Side-chain preferences of a minibinder against shikimate kinase

The target is shikimate kinase from Micrococcales.

Target sequence: MTSADSRPLVVLVGPPGAGKSTVGSALAKRLAAPYQDLDEHIVAAAGSSIPQIFESHGEPHFRQLEAEALVLALTANGGVLALGGGAPIPERNRAALAEYAERGGTIVFLDLNVDVAVKRLGSSNTNRPLLAGDTRARFRALAEERRSAYESVATVTIDTSRLTPHQIAERIAQHVAARESDSRS

Starting binder sequence: MSRKERSELLKELFRLAAEIIKNGPGKEPLFFIVERLIEYVEDSDFSDSDVKDLKKLIKKIKKKVKK

This is the structural model for those sequences.
Amino acid sequence: MTSADSRPLVVLVGPPGAGKSTVGSALAKRLAAPYQDLDEHIVAAAGSSIPQIFESHGEPHFRQLEAEALVLALTANGGVLALGGGAPIPERNRAALAEYAERGGTIVFLDLNVDVAVKRLGSSNTNRPLLAGDTRARFRALAEERRSAYESVATVTIDTSRLTPHQIAERIAQHVAARESDSRS
Amino acid sequence: MSRKERSELLKELFRLAAEIIKNGPGKEPLFFIVERLIEYVEDSDFSDSDVKDLKKLIKKIKKKVKK
């Protein structure tokens, strides 16, 4: 039986460091479903690695491959799908995610506290943080702007600041189970 | 790729990301490339060939940041 059920059960979005890979793997195990990273689809389609795509063809080409991979993954790849941090930013990708959500898809935004993101980026030397003053303020502004894009596509937002990856996966699995047990859905 | 090699690459990428932000507006596309590479290095198994490609890309980005 061909159906919309071949689509992902859960799509994970969020910035780098939010735990998408760890949460995604744990969630997929709990759902007895495959885990897939959109990067794997991009690499397969291009026949080359992410650094090689950027080096040889540049960011616009990478974004085109990413958009094409996303559309395919949203229509045919069951299980848990994690997106790279930049994937929800382009308008056409947001539109694809919105359509997936309108058809009952679950998109979880793993919300990383901006202060944690600042610490993560600046942690190469404990004596002298890499992000200070105006540079820190500029990074915060970029992070907040991208947070808005994640929020715009998400059907569920989870604050990751006080939860372990396994606790997050459990909450998402409970959400999915509740939707599946609802015969109206 | 070894854990030590991964850690050294990540440190280099974090420093590059911070330098791009420090150099101000107009460099945001480079920052997003570096941020994406950080995520990829953290989440993926990297072959020796991938490390070589990554190092070439890092060098190219450093030149663009200086210009």
């Amino acid at each position: 039986m061909t159906s919309a059920d071949s689509r992902p059960l859960v799509v994970l979005v969020g910035p780098p460091g939010a735990g998408k890979s760890t949460v995604g793997s744990a969630l997929a195990k709990r759902l007895a479903a495959p885990y897939q990273d959109l990067d794997e689809h991009i690499v397969a389609a291009a026949g080359s690695s992410i650094p090689q795509i950027f080096e040889s063809h540049g960011e616009p080409h990478f974004r085109q491959l990413e958009a094409e991979a996303l559309v395919l993954a949203l229509t045919a790849n069951g299980g848990v799908l994690a997106l790279g941090g930049g994937a929800p930013i382009p308008e056409r990708n947001r539109a694809a995610l919105a359509e997936y959500a309108e058809r009952g898809g679950t998109i979880v935004f793993l919300d990383l506290n901006v202060d944690v993101a600042v610490k993560r980026l600046g942690s190469s030397n404990t004596n002298r943080p890499l992000l200070a003053g105006d540079t820190r303020a500029r990074f915060r502004a970029l992070a907040e702007e991208r947070r808005s894009a994640y929020e715009s596509v998400a059907t569920v937002t989870i604050d990751t600041s006080r939860l372990t990856p396994h606790q997050i996966a459990e909450r998402i699995a409970q959400h999915v189970a509740a939707r599946e047990s609802d015969s109206r859905s | 790729m070894s854990r030590k090699e991964r850690s050294e690459l990540l440190k280099e990428l974090f420093r590059l990301a911070a330098e791009i932000i420090k150099n101000g507006p107009g460099k945001e596309p480079l920052f997003f490339i570096v941020e994406r590479l950080i995520e990829y290095v953290e989440d993926s198994d990297f072959s020796d060939s991938d490390v070589k490609d990554l190092k070439k890309l890092i060098k190219k980005i450093k030149k663009k940041v200086k210009k």

All structures and binding effects described here, however plausible, are computed predictions and not measurements.

The first candidate applies I21W and L57K to the starting binder, and predicted affinity decreases sharply. Originally, I21 rests against target T135, R138 and F139, and L57 against target P51, F54 and E55. The edited binder cannot be placed reliably, so crowding by tryptophan and a poorly accommodated lysine charge are only possible explanations.

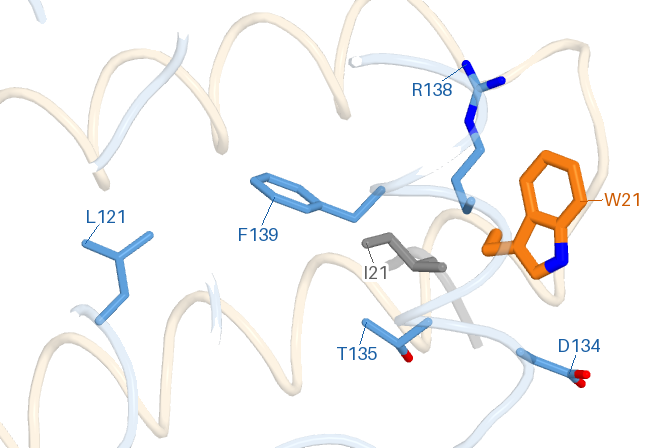
I21W near target T135, R138 and F139, with the old side chain gray, the new one orange and target residues blue. Here and below, any dashes link polar atoms that lie close in one sampled model; the text counts only contacts that most of the models share.

Pairing I21F with E39R is also expected to reduce affinity greatly. Binder E39, in helix 2, forms a salt bridge with target K20 and a hydrogen bond to the target's G85 backbone. No dependable complex emerges, but arginine might repel that lysine, and phenylalanine might be too bulky at position 21.

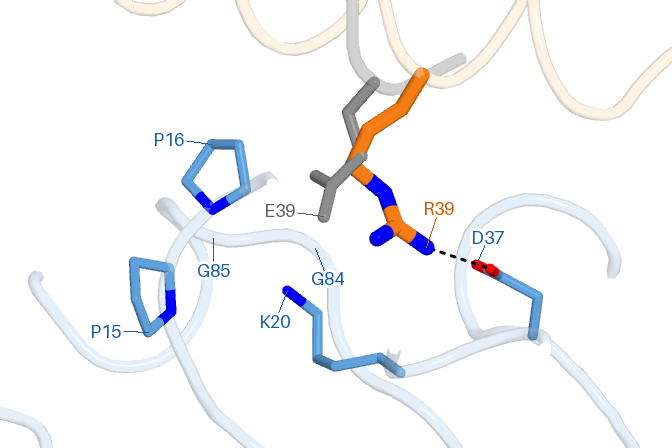
E39R beside target P16, K20, G84 and G85.

With I21L and S44H, predicted affinity increases, and this candidate becomes the incumbent. Leucine preserves the helix 1 contacts of isoleucine, including the backbone hydrogen bond to target R138. In the loop after helix 2, serine had no lasting partner, whereas H44 lies against target D39. Binder Y40 now meets that aspartate too, and binder K22 reaches target T135. The broader packing may explain the gain, although neither edit is tested alone.

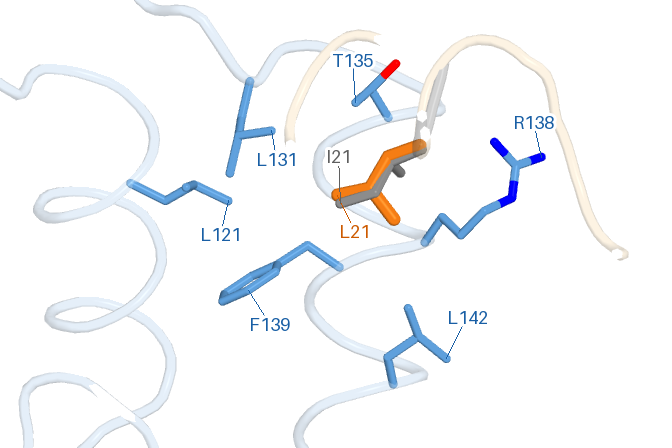
I21L among target T135, R138, F139 and L142.

The combination of E39K, D53N and K60I is expected to reduce affinity severely. Binder K39 pairs with target D37 and D39 but abandons target K20 and G85. In helix 3, N53 remains peripheral, while I60 loses the salt bridge to target E55. The new ion pairs apparently fail to compensate for these losses and for diminished packing along helix 1.

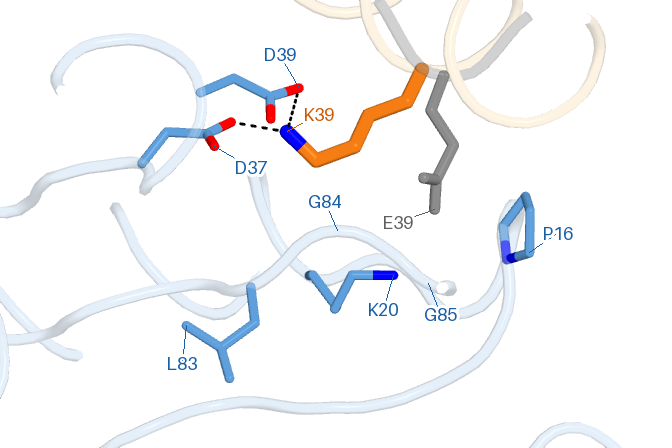
E39K with target K20, D37, D39 and G85.

Predicted affinity decreases when P25S accompanies H44Y. Binder P25 only grazed target R138, and serine finds no stable partner. Tyrosine covers target D39 and E40, but binder Y40 loses its own contact with target D39. The larger ring may displace its neighbour, or removing proline may alter the start of helix 2.

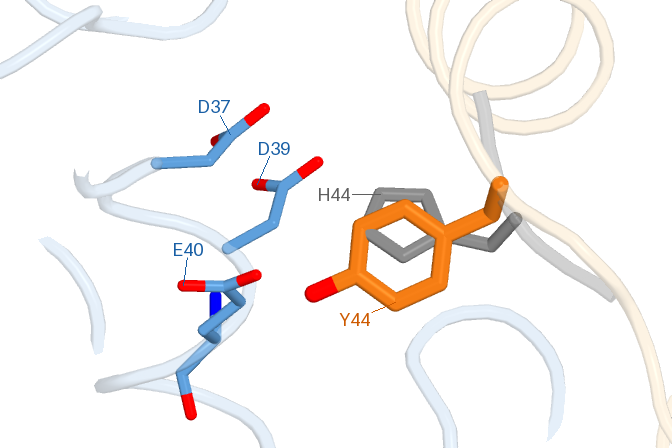
H44Y beside target D37, D39 and E40.

The next candidate, G24Q with E39H, is expected to reduce affinity. Binder loop position 24 stays at the margin of target R138. H39 hydrogen-bonds to target K20, but the salt bridge and the bond to target G85 disappear. A mostly neutral ring seems a poor substitute for a carboxylate here, even though binder R36 gains a salt bridge to target E66.

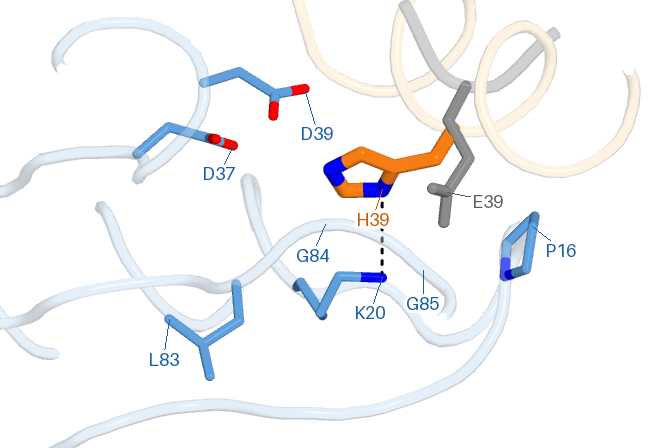
E39H near target K20, G84 and G85.

For L21D, Y40I and L57K together, predicted affinity decreases steeply. In the incumbent, L21 covers target T135, R138 and F139, Y40 meets target D39, I50 and P51, and L57 lies across target P51, F54 and E55. The candidate has no trustworthy bound arrangement, but replacing two packing leucines with charged residues would plausibly carry a desolvation cost.

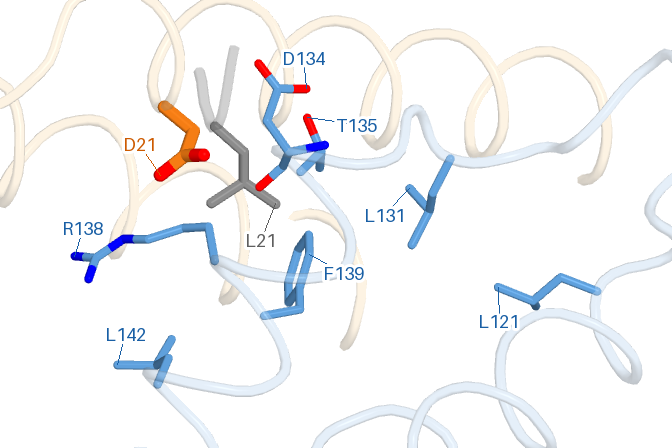
L21D facing target T135, R138 and F139.

Introducing G26E and E39D is expected to enhance affinity, and both edits pass into the incumbent. E26 makes no sustained target contact. The shorter binder D39 retains the salt bridge to target K20 and the hydrogen bond to target G85, despite lying near the target's own D39. Binder E28 gains a salt bridge to target R138 as binder L21 releases it, and binder F32 reaches target L142. Helix 2 may be better seated, through either edit or both.

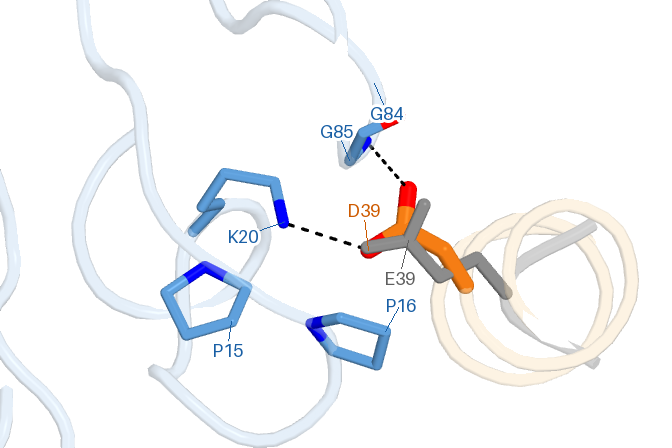
E39D alongside target P16, K20, G84 and G85.

With E35Y, R36W and L57R, predicted affinity decreases markedly. Binder E35 and R36 formed salt bridges with target R146 and D39, respectively. Both bridges vanish, although Y35 finds target F139 and W36 lies against target I50, F54 and F62. Of leucine's former partners, R57 keeps only target F54. Aromatic packing seems insufficient to repay the lost charge pairing and helix 3 contacts.

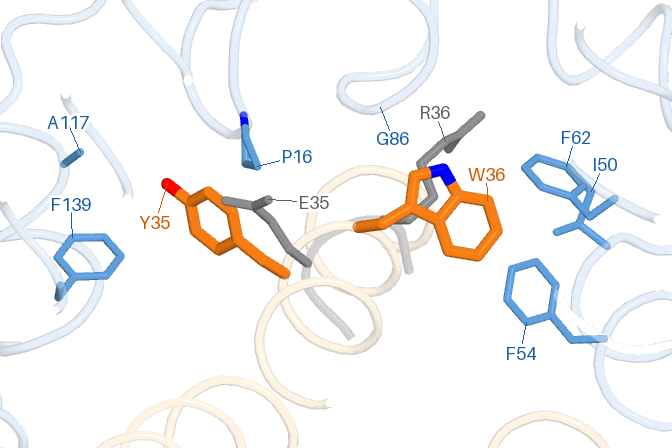
R36W and E35Y among target P16, I50, F54, F62 and F139.

A candidate bearing F14Y, L21Q and L57A is expected to reduce affinity substantially. Y14 keeps target L121 but exchanges target R120 and S124 for L131 and F139. Q21 leaves target T135 and F139 for R138, and the small A57 retains only target P51. These shifts suggest that helix 1 is repositioned while hydrophobic support thins at two separate sites.

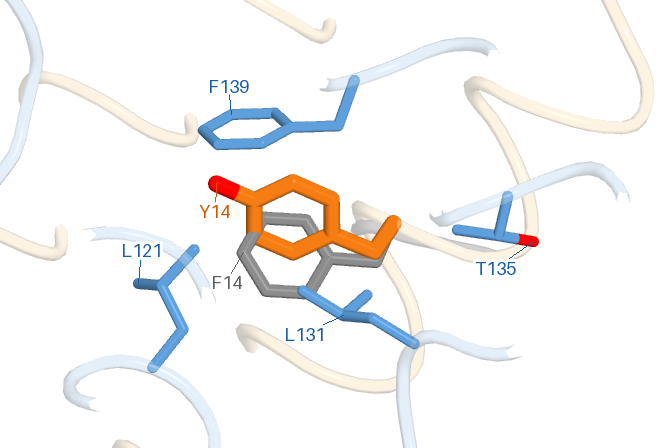
F14Y near target L121, L131 and F139, with the old binder superimposed on the new pose.

Predicted affinity decreases with F32L and E42N. Binder F32 lay against target L142, whereas leucine merely brushes target R146. Binder E42 formed a salt bridge with target R120 and a hydrogen bond to the target's G17 backbone, and the shorter, neutral asparagine keeps neither. Either loss could account for the decline.

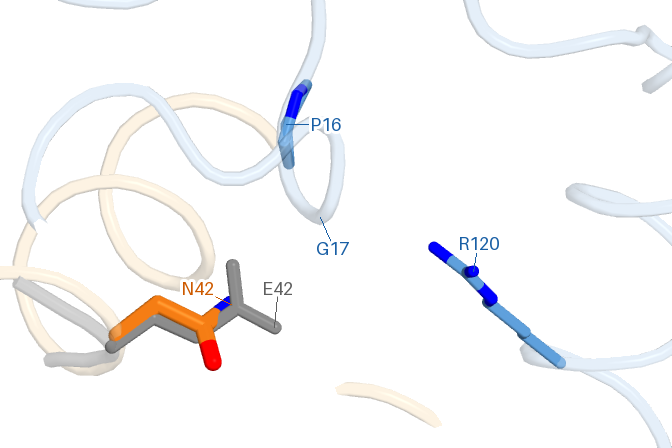
E42N beside target P16, G17 and R120.

Combining K11R with D39P is expected to reduce affinity strongly. Binder position 11 only skims target S124 with either side chain. P39 still touches target P16 but forfeits the polar bonds to target K20 and G85. Proline also lacks the amide hydrogen that a helix normally uses, so it may distort helix 2.

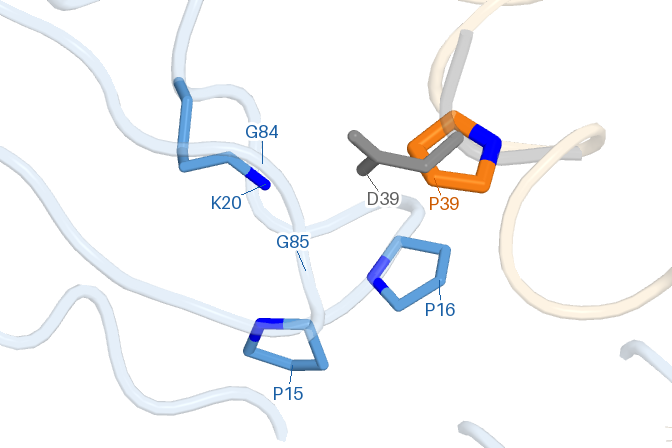
Binder D39P near target P16, K20 and G85.

Under D43N, K56R and K60I, predicted affinity increases, giving a new incumbent. Binder D43 sat near the like-charged target D37; asparagine removes that charge and hydrogen-bonds to both the side chain and backbone of target S21. R56 takes over the salt bridge to target E55 from K60, while I60 maintains packing there. Relieved repulsion and added hydrogen bonds are plausible contributors, but the three edits cannot be separated.

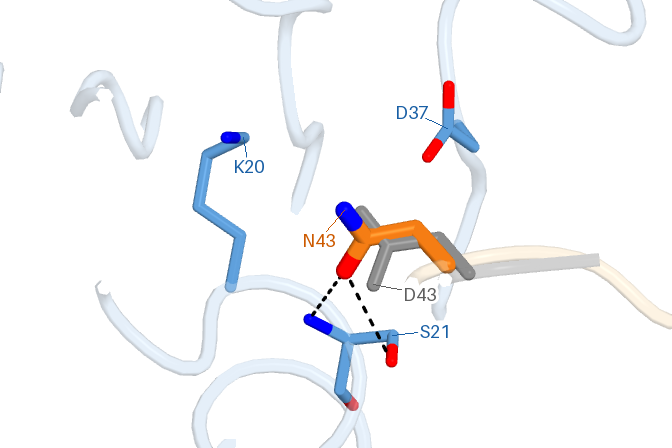
D43N with target K20, S21 and D37.

The pair G24K and F32Y is expected to reduce affinity. The new loop lysine scarcely reaches target R138, and tyrosine only grazes target L142 and R146, against which phenylalanine packed. Taken with the earlier leucine variant, this suggests that binder position 32 suits an unsubstituted aromatic ring, although losing the flexible glycine may also matter.

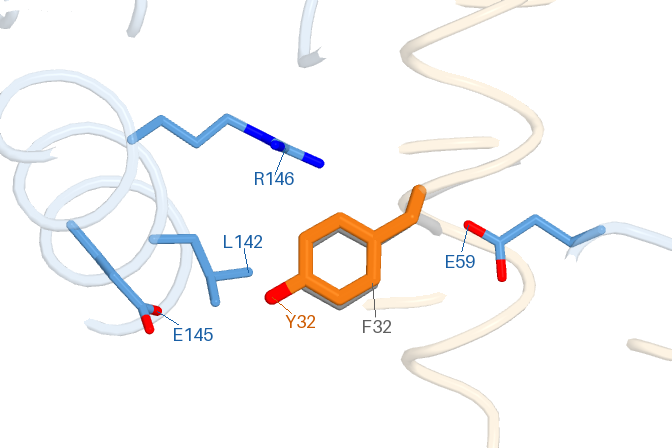
F32Y near target E59, L142 and R146.

When K11G, L37A and E42S are combined, predicted affinity decreases greatly. Binder position 11 has no persistent contact before or after, though glycine could destabilise helix 1. A37 no longer reaches target F54, and S42 loses target G17 and R120. Binder N43 also gives up its bond to the side chain of target S21, suggesting wider loosening.

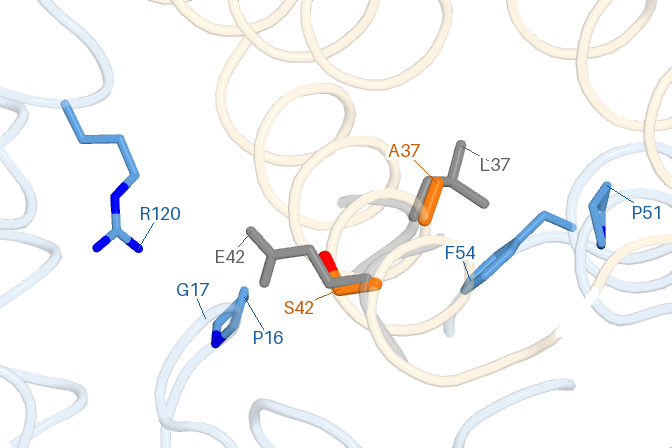
E42S and L37A with target G17, P51, F54 and R120.

The edits A18T and K22E leave predicted affinity essentially unchanged, and the incumbent stands. In helix 1, T18 trades packing against target L130 for a hydrogen bond to target N125. E22 keeps target T135 and adds a salt bridge to target R128. These new polar contacts bring no evident benefit, perhaps because water competes for them.

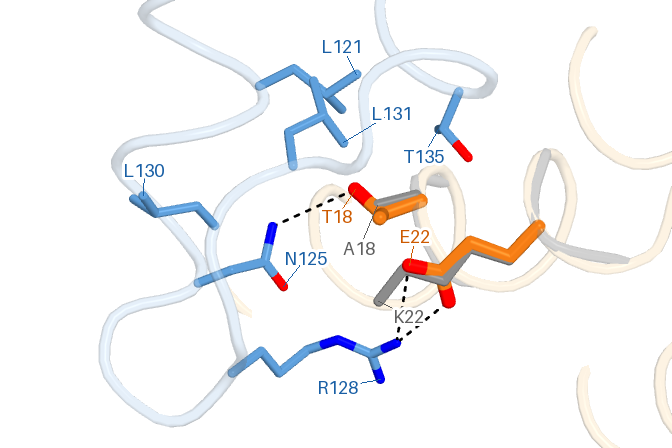
A18T and K22E near target N125, R128, L130 and T135.

Applying L37I with E42R is expected to reduce affinity. I37 keeps target F54 and adds target P51. R42 still touches target G17 but loses both the hydrogen bond to it and the salt bridge to target R120. The charge reversal is the likelier cause, since the other candidates lacking binder E42 also decline.

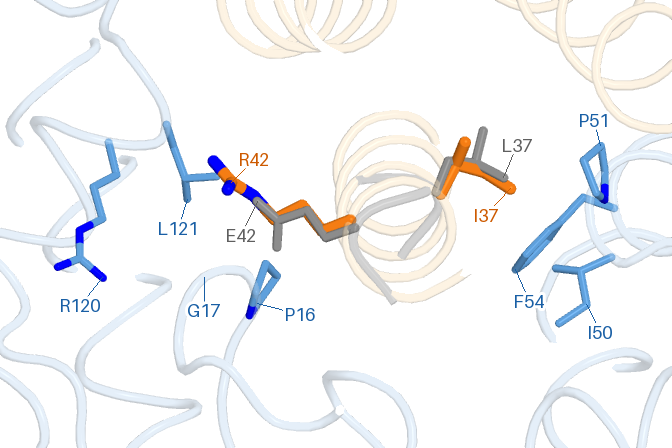
E42R and L37I beside target G17, P51, F54 and R120.

The best design overall carries I21L, G26E, E39D, D43N, S44H, K56R and K60I, and its predicted affinity is far higher than that of the starting binder.

Final binder sequence: MSRKERSELLKELFRLAAEILKNGPEKEPLFFIVERLIDYVENHDFSDSDVKDLKRLIKIIKKKVKK

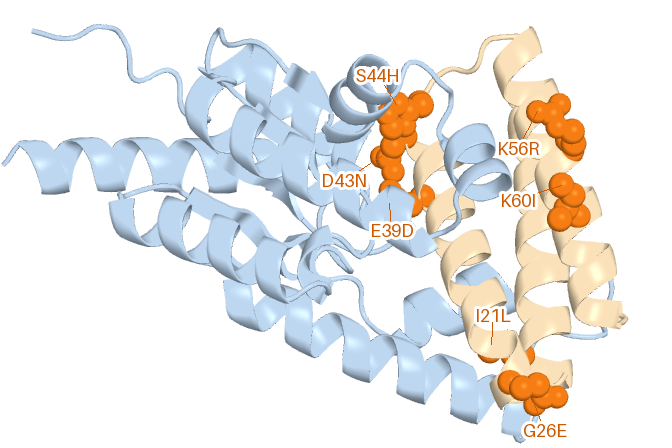
The whole final complex, with the target pale blue, the binder pale orange and side chains that differ from the start shown as orange spheres.

Because edits always come in groups, the preferences of individual positions remain inferences. Along binder helix 2, the predictions favor matched charges: a carboxylate at 39, aspartate in the best design, for target K20 and G85; glutamate at 42 for target R120 and G17; and glutamate at 35 and arginine at 36 for target R146 and D39. Near target S21 and the acidic D37 and D39, they favor neutral asparagine at binder position 43 and histidine at 44.

Around this polar centre, the predictions favor closely fitting hydrophobic side chains: leucine at binder position 21 against target F139, phenylalanine at 32 against target L142, and leucines at 37 and 57 with tyrosine at 40 over the patch formed by target I50, P51 and F54. A basic residue in helix 3 complements target E55. The changes to avoid are removing or reversing the binder's acids at 39 and 42, replacing its salt bridges with aromatic bulk, placing polar or aromatic residues at 21, and charging or truncating the leucine at 57.